The target was a GRAM domain-containing protein from flowering plants (Mesangiospermae), possibly a single domain of it: MTLSETVKGKLSLGARILQAGGIEKIFRRYFSVNKGEKLLKACQCYLSTTSGPIAGLLFISSEKIAFRSDRPIICTSPKGDLIRVPYKVSIPLRKIKRVCPSENVNKPNQKYAQIVTVDGYEFWFMGFVSYQRSFKYLQQVIYESEMSS

The starting design was an 84-residue minibinder: NPLIYFDPEEMRKKLREALKKNHPEYSDEEIEEKVDNFMEIYGEDDGQFSEEELIDMVLYLRNGLGISPESIIEFFDDLLAAAQ

In silico complex, binder last:
């Protein structure tokens, strides 16, 4: 590794440490975070909805899986008005029954992480940058949550 | 996007050192369990990491394993040095 590549590596490390701190502040800004709750991972992905995929950040903490859309979505209020709202999902780990891998039969490169809650709700996350690591991470966090209960 | 390579055996070694330093109360068995869990996520044979994956590793080391920022810097500095 040349001196220039070594310097670039160290500068990139400093940026990643700062970004990790910024990501944690975003998590605490948009979600209720309990004392002792630790943010473990944040990744870009899409939440699949009936109106199409919504781009956002998936947060995995010691207590929950949380998703916040990158941009506000347009919804129709009960009174019929078009309003802009942030789209948010918050799923306590204790309410997750299982996480399943899935592939679109007609588009095999579209891989999903399906989260099924004990109440029967289903959430379909897709478009991970590193699907295998993200999915393994989800499985491990849920498993460890079950072991500490 | 550029990828950074870390040797998996160096990752295990440096993570052990960081855990011993930051958690002197852990037994050797507890340390190996935490190293094994870390390597199950990050220790794939390719040893290559994007910048986003390195951010995830920083979060895991700090928040999941309770490793100080100084020890995290040391961990990555040592891995970068070993890659030469």
């Amino acid at each position: 590794m040349t001196l220039s590549e070594t310097v670039k590596g160290k500068l990139s490390l400093g940026a990643r440490i700062l970004q990790a701190g910024g990501i944690e502040k975003i998590f605490r800004r948009y979600f209720s975070v309990n004392k002792g709750e630790k943010l473990l991972k944040a990744c870009q992905c899409y939440l699949s909805t009936t109106s199409g995929p919504i781009a956002g950040l998936l947060f995995i903490s010691s207590e929950k899986i949380a998703f916040r859309s990158d941009r506000p979505i347009i919804c129709t209020s009960p009174k019929g008005d078009l309003i802009r709202v942030p789209y948010k999902v918050s799923i306590p780990l204790r309410k997750i029954k299982r996480v399943c891998p899935s592939e679109n039969v007609n588009k095999p490169n579209q891989k999903y992480a399906q989260i099924v809650t004990v109440d029967g709700y289903e959430f379909w996350f897709m478009g991970f940058v590193s699907y295998q690591r993200s999915f393994k991470y989800l499985q491990q966090v849920i498993y460890e949550s079950e072991m500490s209960s | 996007n550029p990828l950074i390579y870390f040797d998996p055996e160096e990752m295990r070694k440096k993570l052990r050192e960081a855990l011993k330093k930051n958690h002197p109360e852990y037994s050797d068995e507890e340390i190996e369990e935490k190293v094994d869990n870390f390597m199950e996520i990050y220790g794939e044979d390719d040893g290559q990491f994007s910048e986003e994956e390195l951010i995830d590793m920083v979060l895991y080391l700090r928040n999941g394993l309770g490793i100080s920022p100084e020890s995290i810097i040391e961990f990555f500095d040592d891995l970068l040095a070993a890659a030469q």

The site on the target took in a loop (V7 to S12), a helical stretch (L13 to E24), a strand and its approach (K38 to Q44), and a mostly helical region from V129 to E144. It mixed nonpolar side chains with charged ones, most of them positive. All effects on binding described here, like the structures themselves, came from a predictive model and were not measured in a laboratory. Each mutant was built on the running best and compared with it, and every mutation was in the binder.

## Mutant 1: D56->V

D56->V replaced an acid in helix 3 with a small hydrophobic residue. The starting design had no reliable placement on the target, so D56 had no assignable partners. Computed binding stayed about level, and the starting design was kept. The mutant could not be placed reliably either.

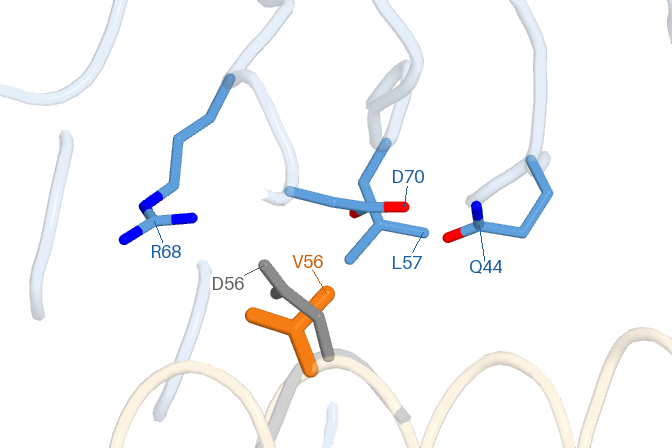
D56->V is shown with the old binder laid onto the new pose, the old side chain in gray, the new one in orange, and target residues Q44, L57, R68 and D70 in blue. These views use one predicted model apiece and draw its polar contacts as dashes; a bond that most other predictions lack is treated as absent in the text.

## Mutant 2: I55->T

I55->T made the neighboring position, also without known partners, smaller and more polar. This was expected to make little difference to binding and was not retained. The binder's position remained uncertain.

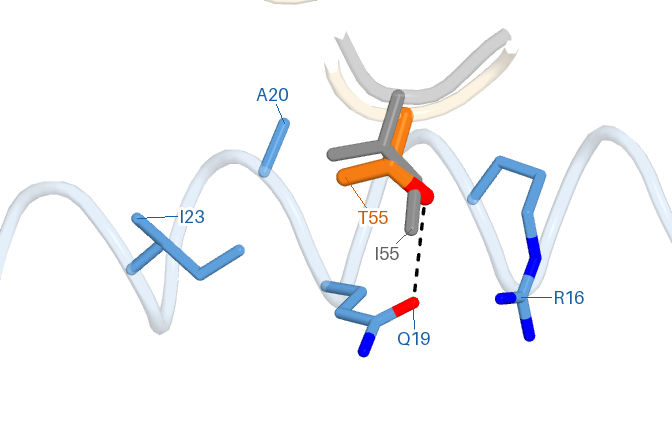
I55->T is shown with target residues R16, Q19, A20 and I23.

## Mutant 3: G64->R

G64->R put a long, positive side chain in helix 3, in place of a glycine with no defined contacts. Computed binding went up sharply, and this mutant became the running best.

The binder now had a well-defined pose. R64 lay against the target's L40 and Y137, hydrogen-bonded to Q140 and formed a salt bridge with E144. Arginine offers a nonpolar stem and a charged tip, and this patch had partners for both, which probably anchored the binder.

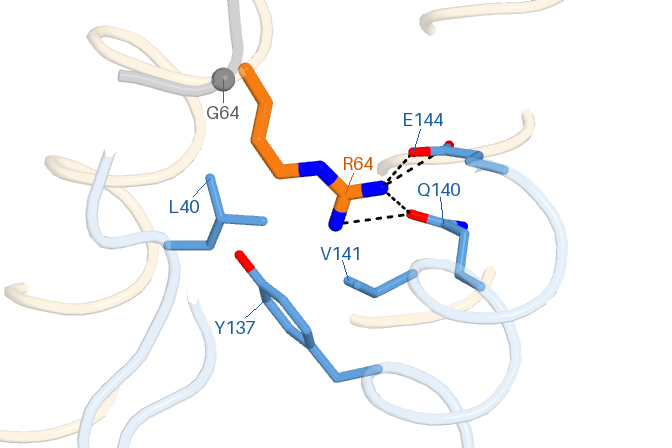
G64->R is shown with target residues L40, Y137, Q140, V141 and E144.

## Mutant 4: I41->W + E51->D + Y60->W

This mutant combined I41->W + E51->D + Y60->W. In helix 2, I41 had rested against the target's K136, Y137 and Q140. In helix 3, E51 had grazed target R16 and Q19, while Y60 had contacted target Y137 and hydrogen-bonded to Q140. Together the mutations were expected to hurt binding, and they were dropped.

W41 kept the old partners and added a backbone hydrogen bond to target R133, and D51 formed a salt bridge with target R16, but W60 hardly reached Y137. The binder's I4, F6 and L54 gained contact with target L13, while its N37 and E40 lost hydrogen bonds to Q140, and its Q48 lost one to R133. The bulky tryptophans may have disturbed this polar network.

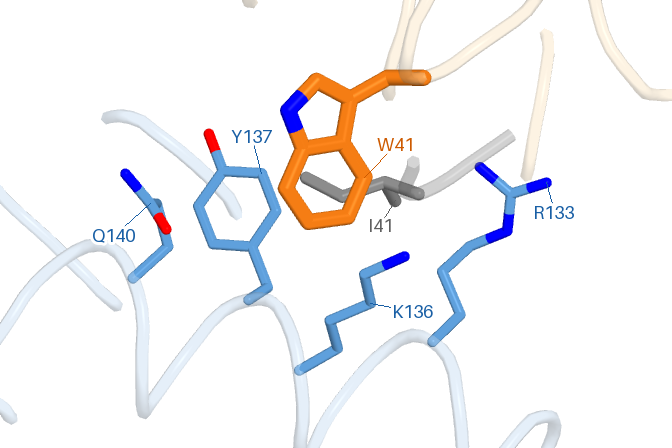
I41->W is shown with target residues R133, K136, Y137 and Q140.

## Mutant 5: P2->N

P2->N altered a loop residue near the binder's N terminus that had only brushed the target's K8. Computed binding hardly moved, so proline stayed. N2 found no lasting partner, although binder Y42 gained contact with target R133. Position 2 seemed peripheral.

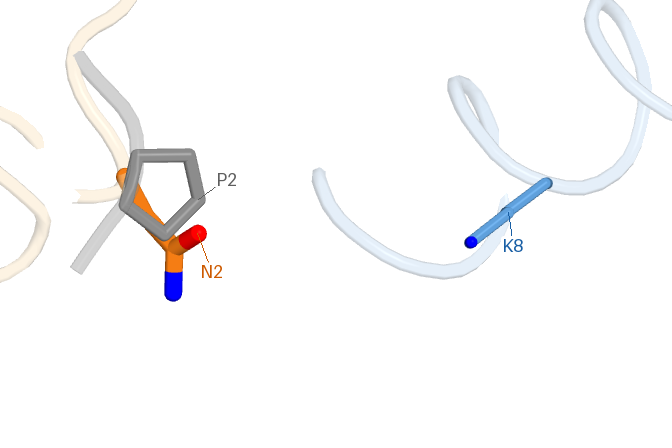
P2->N is shown with target residue K8.

## Mutant 6: V58->R

V58->R placed a large, charged residue in helix 3, where valine had lightly touched the target's A20. Computed binding fell steeply, and the mutation was discarded. No reliable pose remained. Arginine was probably too long and polar for the surface around target L13, I17 and A20, and nearby R16 may have repelled it.

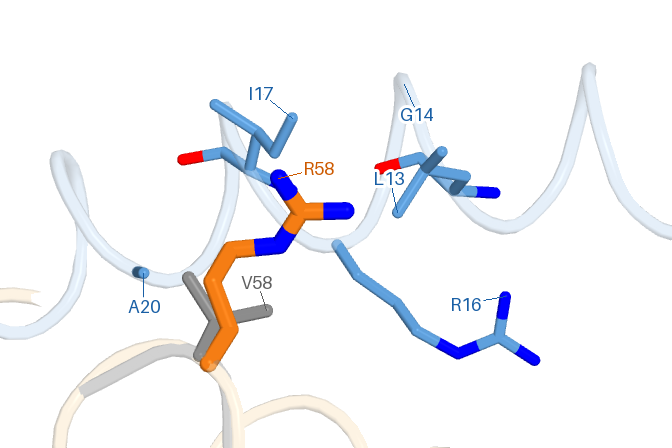
V58->R is shown laid onto the earlier design's pose, with target residues L13, G14, R16, I17 and A20.

## Mutant 7: D45->E + R64->L + D77->V

Next came D45->E + R64->L + D77->V. Loop residue D45 had formed a salt bridge with target R133, R64 had engaged target L40, Y137, Q140 and E144, and D77 in helix 4 had skimmed target K10 and L13. The set was expected to hurt binding badly and was not kept.

The binder lost its defined placement. Leucine cannot reproduce arginine's hydrogen bond or salt bridge, which made position 64 a likely cause, though the other mutations may have contributed.

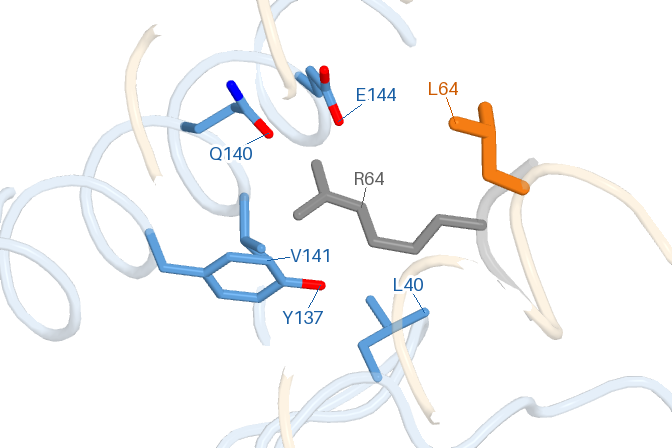
R64->L is shown with target residues L40, Y137, Q140, V141 and E144.

## Mutant 8: L59->D

L59->D introduced an acid in helix 3, where leucine had nestled against the target's A20, E24 and L40. A large drop in computed binding followed, and leucine was retained. The pose became uncertain. Aspartate presumably gave up hydrophobic packing while bringing a negative charge close to target E24.

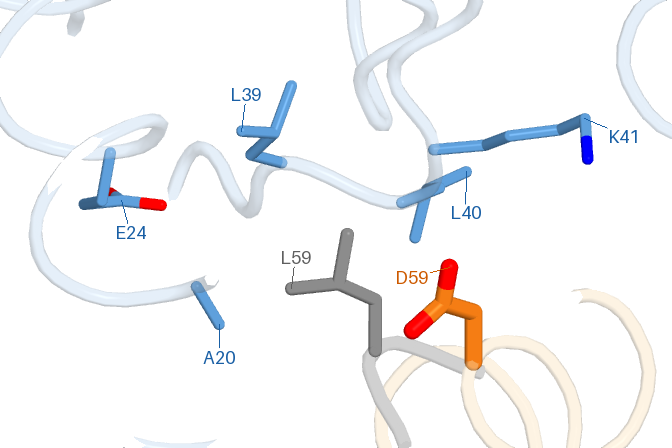
L59->D is shown with target residues A20, E24, L39, L40 and K41.

## Mutant 9: E40->T + D45->Y + E53->H

E40->T + D45->Y + E53->H replaced three acids. E40 in helix 2 had hydrogen-bonded to target Q140, while D45 in the loop and E53 in helix 3 had both formed salt bridges with target R133. Computed binding went far down, leaving the running best unchanged.

The mutant had no dependable pose. Removing negative charge around target R133 was a plausible cause, but the individual effects could not be separated.

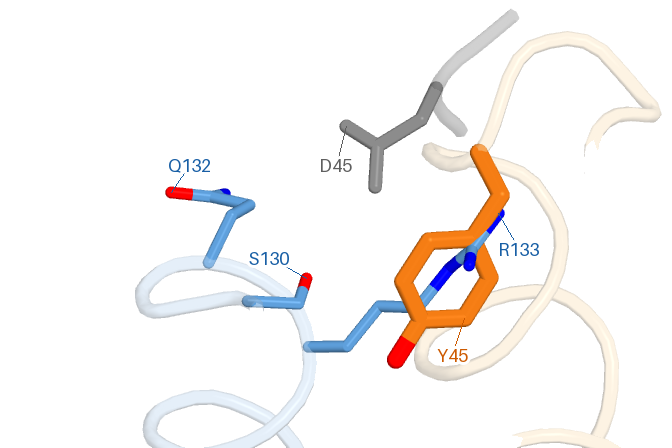
D45->Y is shown laid onto the earlier design's pose, with target residues S130, Q132 and R133.

## Mutant 10: D56->W

D56->W put a large aromatic ring where aspartate now formed a salt bridge with the target's K41. It was expected to hurt binding severely and was set aside.

The binder could no longer be placed with confidence, perhaps because of the lost charge pair, the added bulk or both. Valine had made little difference here, but in a design with no settled interface to lose.

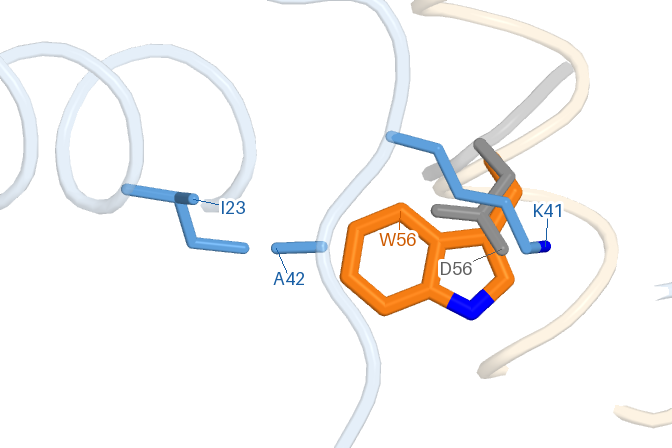
D56->W is shown with target residues I23, K41 and A42.

## Mutant 11: L80->Y

L80->Y changed a helix 4 residue that had leaned on the target's G9. Computed binding dropped a long way, and the mutation was not carried forward. No clear pose emerged to explain why, although a rigid ring may have fitted poorly against the target loop.

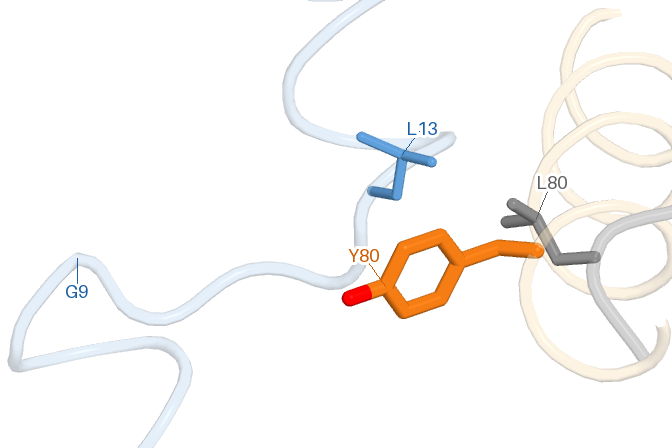
L80->Y is shown with target residues G9 and L13.

## Mutant 12: L59->F

L59->F enlarged the side chain facing the target's A20, E24 and L40 while keeping it hydrophobic. Computed binding went down, though less than with aspartate, and leucine again stayed.

F59 kept those partners and also reached target I23 and L39, so touching more residues did not guarantee a better fit. The two substitutions suggested that this spot preferred a nonpolar side chain of about leucine's size and shape.

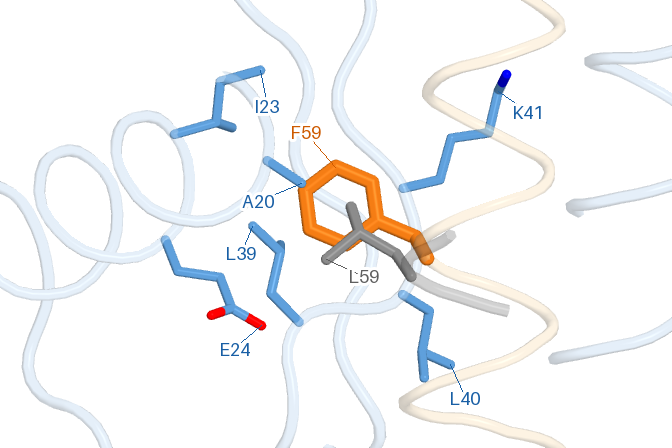
L59->F is shown with target residues A20, I23, E24, L39, L40 and K41.

## Mutant 13: E40->L + E52->L + R62->G

E40->L + E52->L + R62->G made three charged positions neutral. E40 had hydrogen-bonded to target Q140, and in helix 3, E52 had lain against target C43 while R62 paired with target E24. The combination was expected to hurt binding greatly and was rejected.

The binder's L40 and L52 only grazed target K136 and Q44, respectively, and G62 had no stable contact. Binder L59 gained target K41, but binder I73 lost target L13. The missing polar interactions probably outweighed anything the leucines offered.

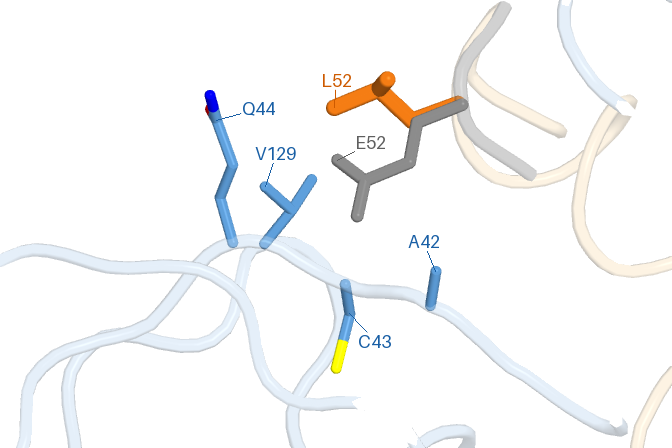
E52->L is shown with target residues A42, C43, Q44 and V129.

## Mutant 14: F76->D

F76->D put a small acid in helix 4, where phenylalanine had sat against the target's L13. Computed binding went up, making this the new running best.

D76 itself had no steady partner at this stage. Elsewhere, binder F75 took up contact with target L13, E52 reached target V129, and I41 gained a backbone hydrogen bond to target R133, while I73 lost target I17. Removing the ring may have let the binder settle differently, but the contacts gave no direct explanation.

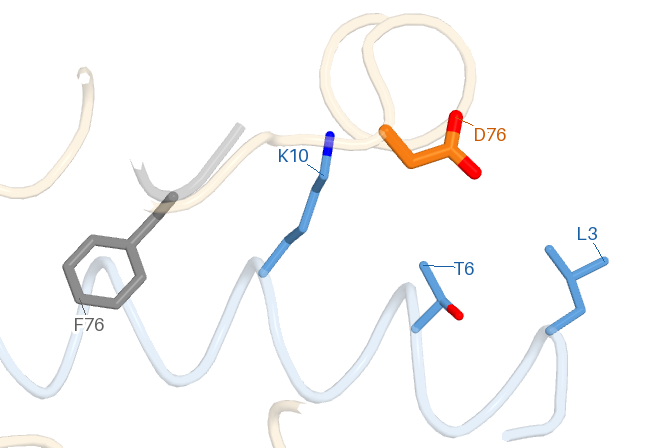
F76->D is shown with the old binder laid onto the new pose, alongside target residues L3, T6 and K10.

## Mutant 15: N37->S

N37->S shortened a helix 2 residue whose backbone had hydrogen-bonded to the target's Q140. Computed binding was essentially unchanged, and asparagine was kept. S37 made the same bond, and binder E51 gained one to target Q19. A main-chain contact presumably depended little on the side chain.

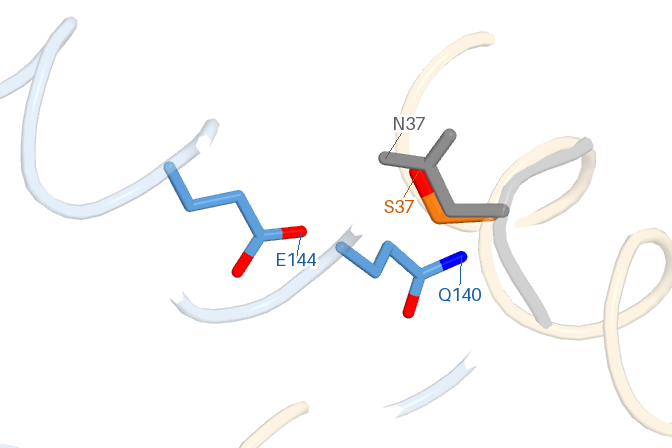
N37->S is shown with target residues Q140 and E144.

## Mutant 16: E40->G + E51->Y + E52->Y

E40->G + E51->Y + E52->Y replaced three glutamates. E40 had hydrogen-bonded to target Q140, and E51 had formed a salt bridge with target R16. E52 had touched target C43 and V129 and hydrogen-bonded to the backbone of Q44. Computed binding went down heavily, so the running best stood.

Neither tyrosine held a contact, and G40 merely brushed target K136. The likely cost was the loss of the carboxylate interactions, though no single mutation could be blamed.

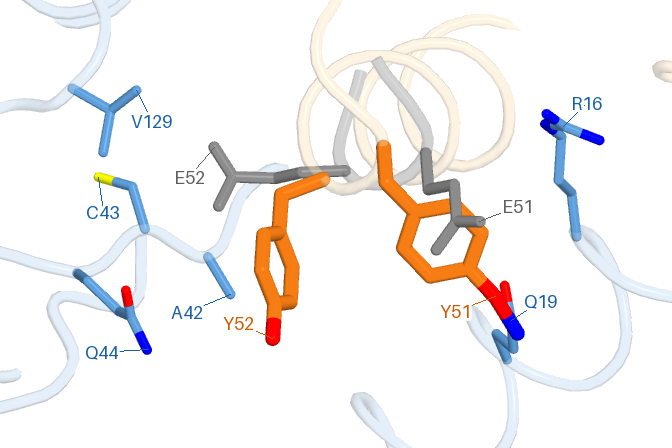
E51->Y + E52->Y are shown with target residues R16, Q19, A42, C43, Q44 and V129.

## Mutant 17: E51->D + R62->K + L80->M

E51->D + R62->K + L80->M changed side-chain shapes without changing charge. E51 and R62 had formed salt bridges with the target's R16 and E24, respectively, while L80 by now lacked a steady partner. The set was expected to help binding, and all three mutations were kept.

D51 and K62 preserved the salt bridges, and M80 lay against target G9 and K10. Binder F49 and L54 gained contact with target L11, and D56 hydrogen-bonded to the backbone of target A42. Flexible methionine may have suited the loop better than leucine or tyrosine, but its effect was not isolated.

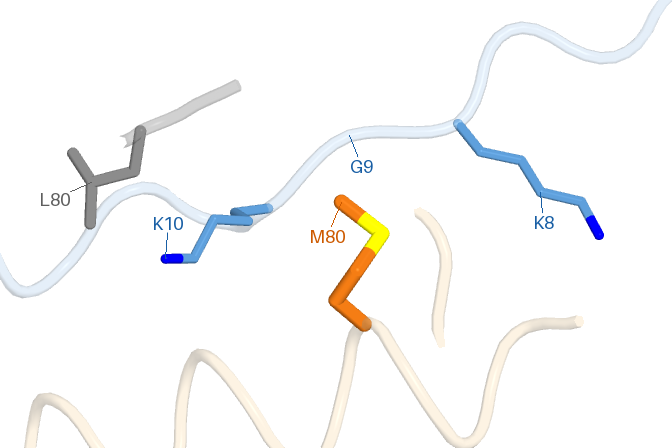
L80->M is shown with the old binder laid onto the new pose, alongside target residues K8, G9 and K10.

## The resulting design

Mutant 17 was the best overall: NPLIYFDPEEMRKKLREALKKNHPEYSDEEIEEKVDNFMEIYGEDDGQFSDEELIDMVLYLKNRLGISPESIIEFDDDLMAAAQ

It carried E51->D + R62->K + G64->R + F76->D + L80->M, with a confidently predicted interface and computed binding far above that of the start.

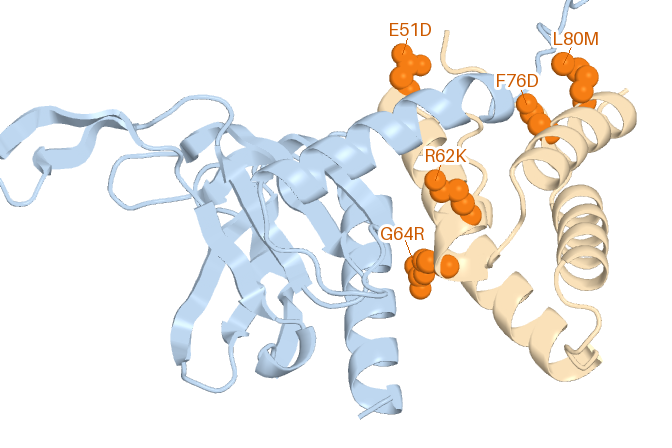
The whole final complex is shown with the target in pale blue, the binder in pale orange, and side chains that differ from the start as orange spheres.

The predictions favored an interface built around binder helix 3, above all with arginine at 64, reaching across target L40 and Y137 to Q140 and E144. Modest aliphatic side chains at 58 and 59 suited the surface around target A20. Complementary charges surrounded them: acids at 51, 53 and 56 for target R16, R133 and K41, respectively, and a base at 62 for target E24. Glutamates at 40 and 52 supplied hydrogen bonds, although they were only ever changed alongside other residues.

In helix 4, the predictions preferred aspartate to phenylalanine at 76, and in the final complex it hydrogen-bonded to the backbone of target L11, S12 and L13. Methionine at 80 fitted against the adjoining loop.

The changes to avoid, by these predictions, were arginine at 58, aspartate at 59, aromatic rings at 56, 59 or 80, and removing several of the binder's charged contacts at once.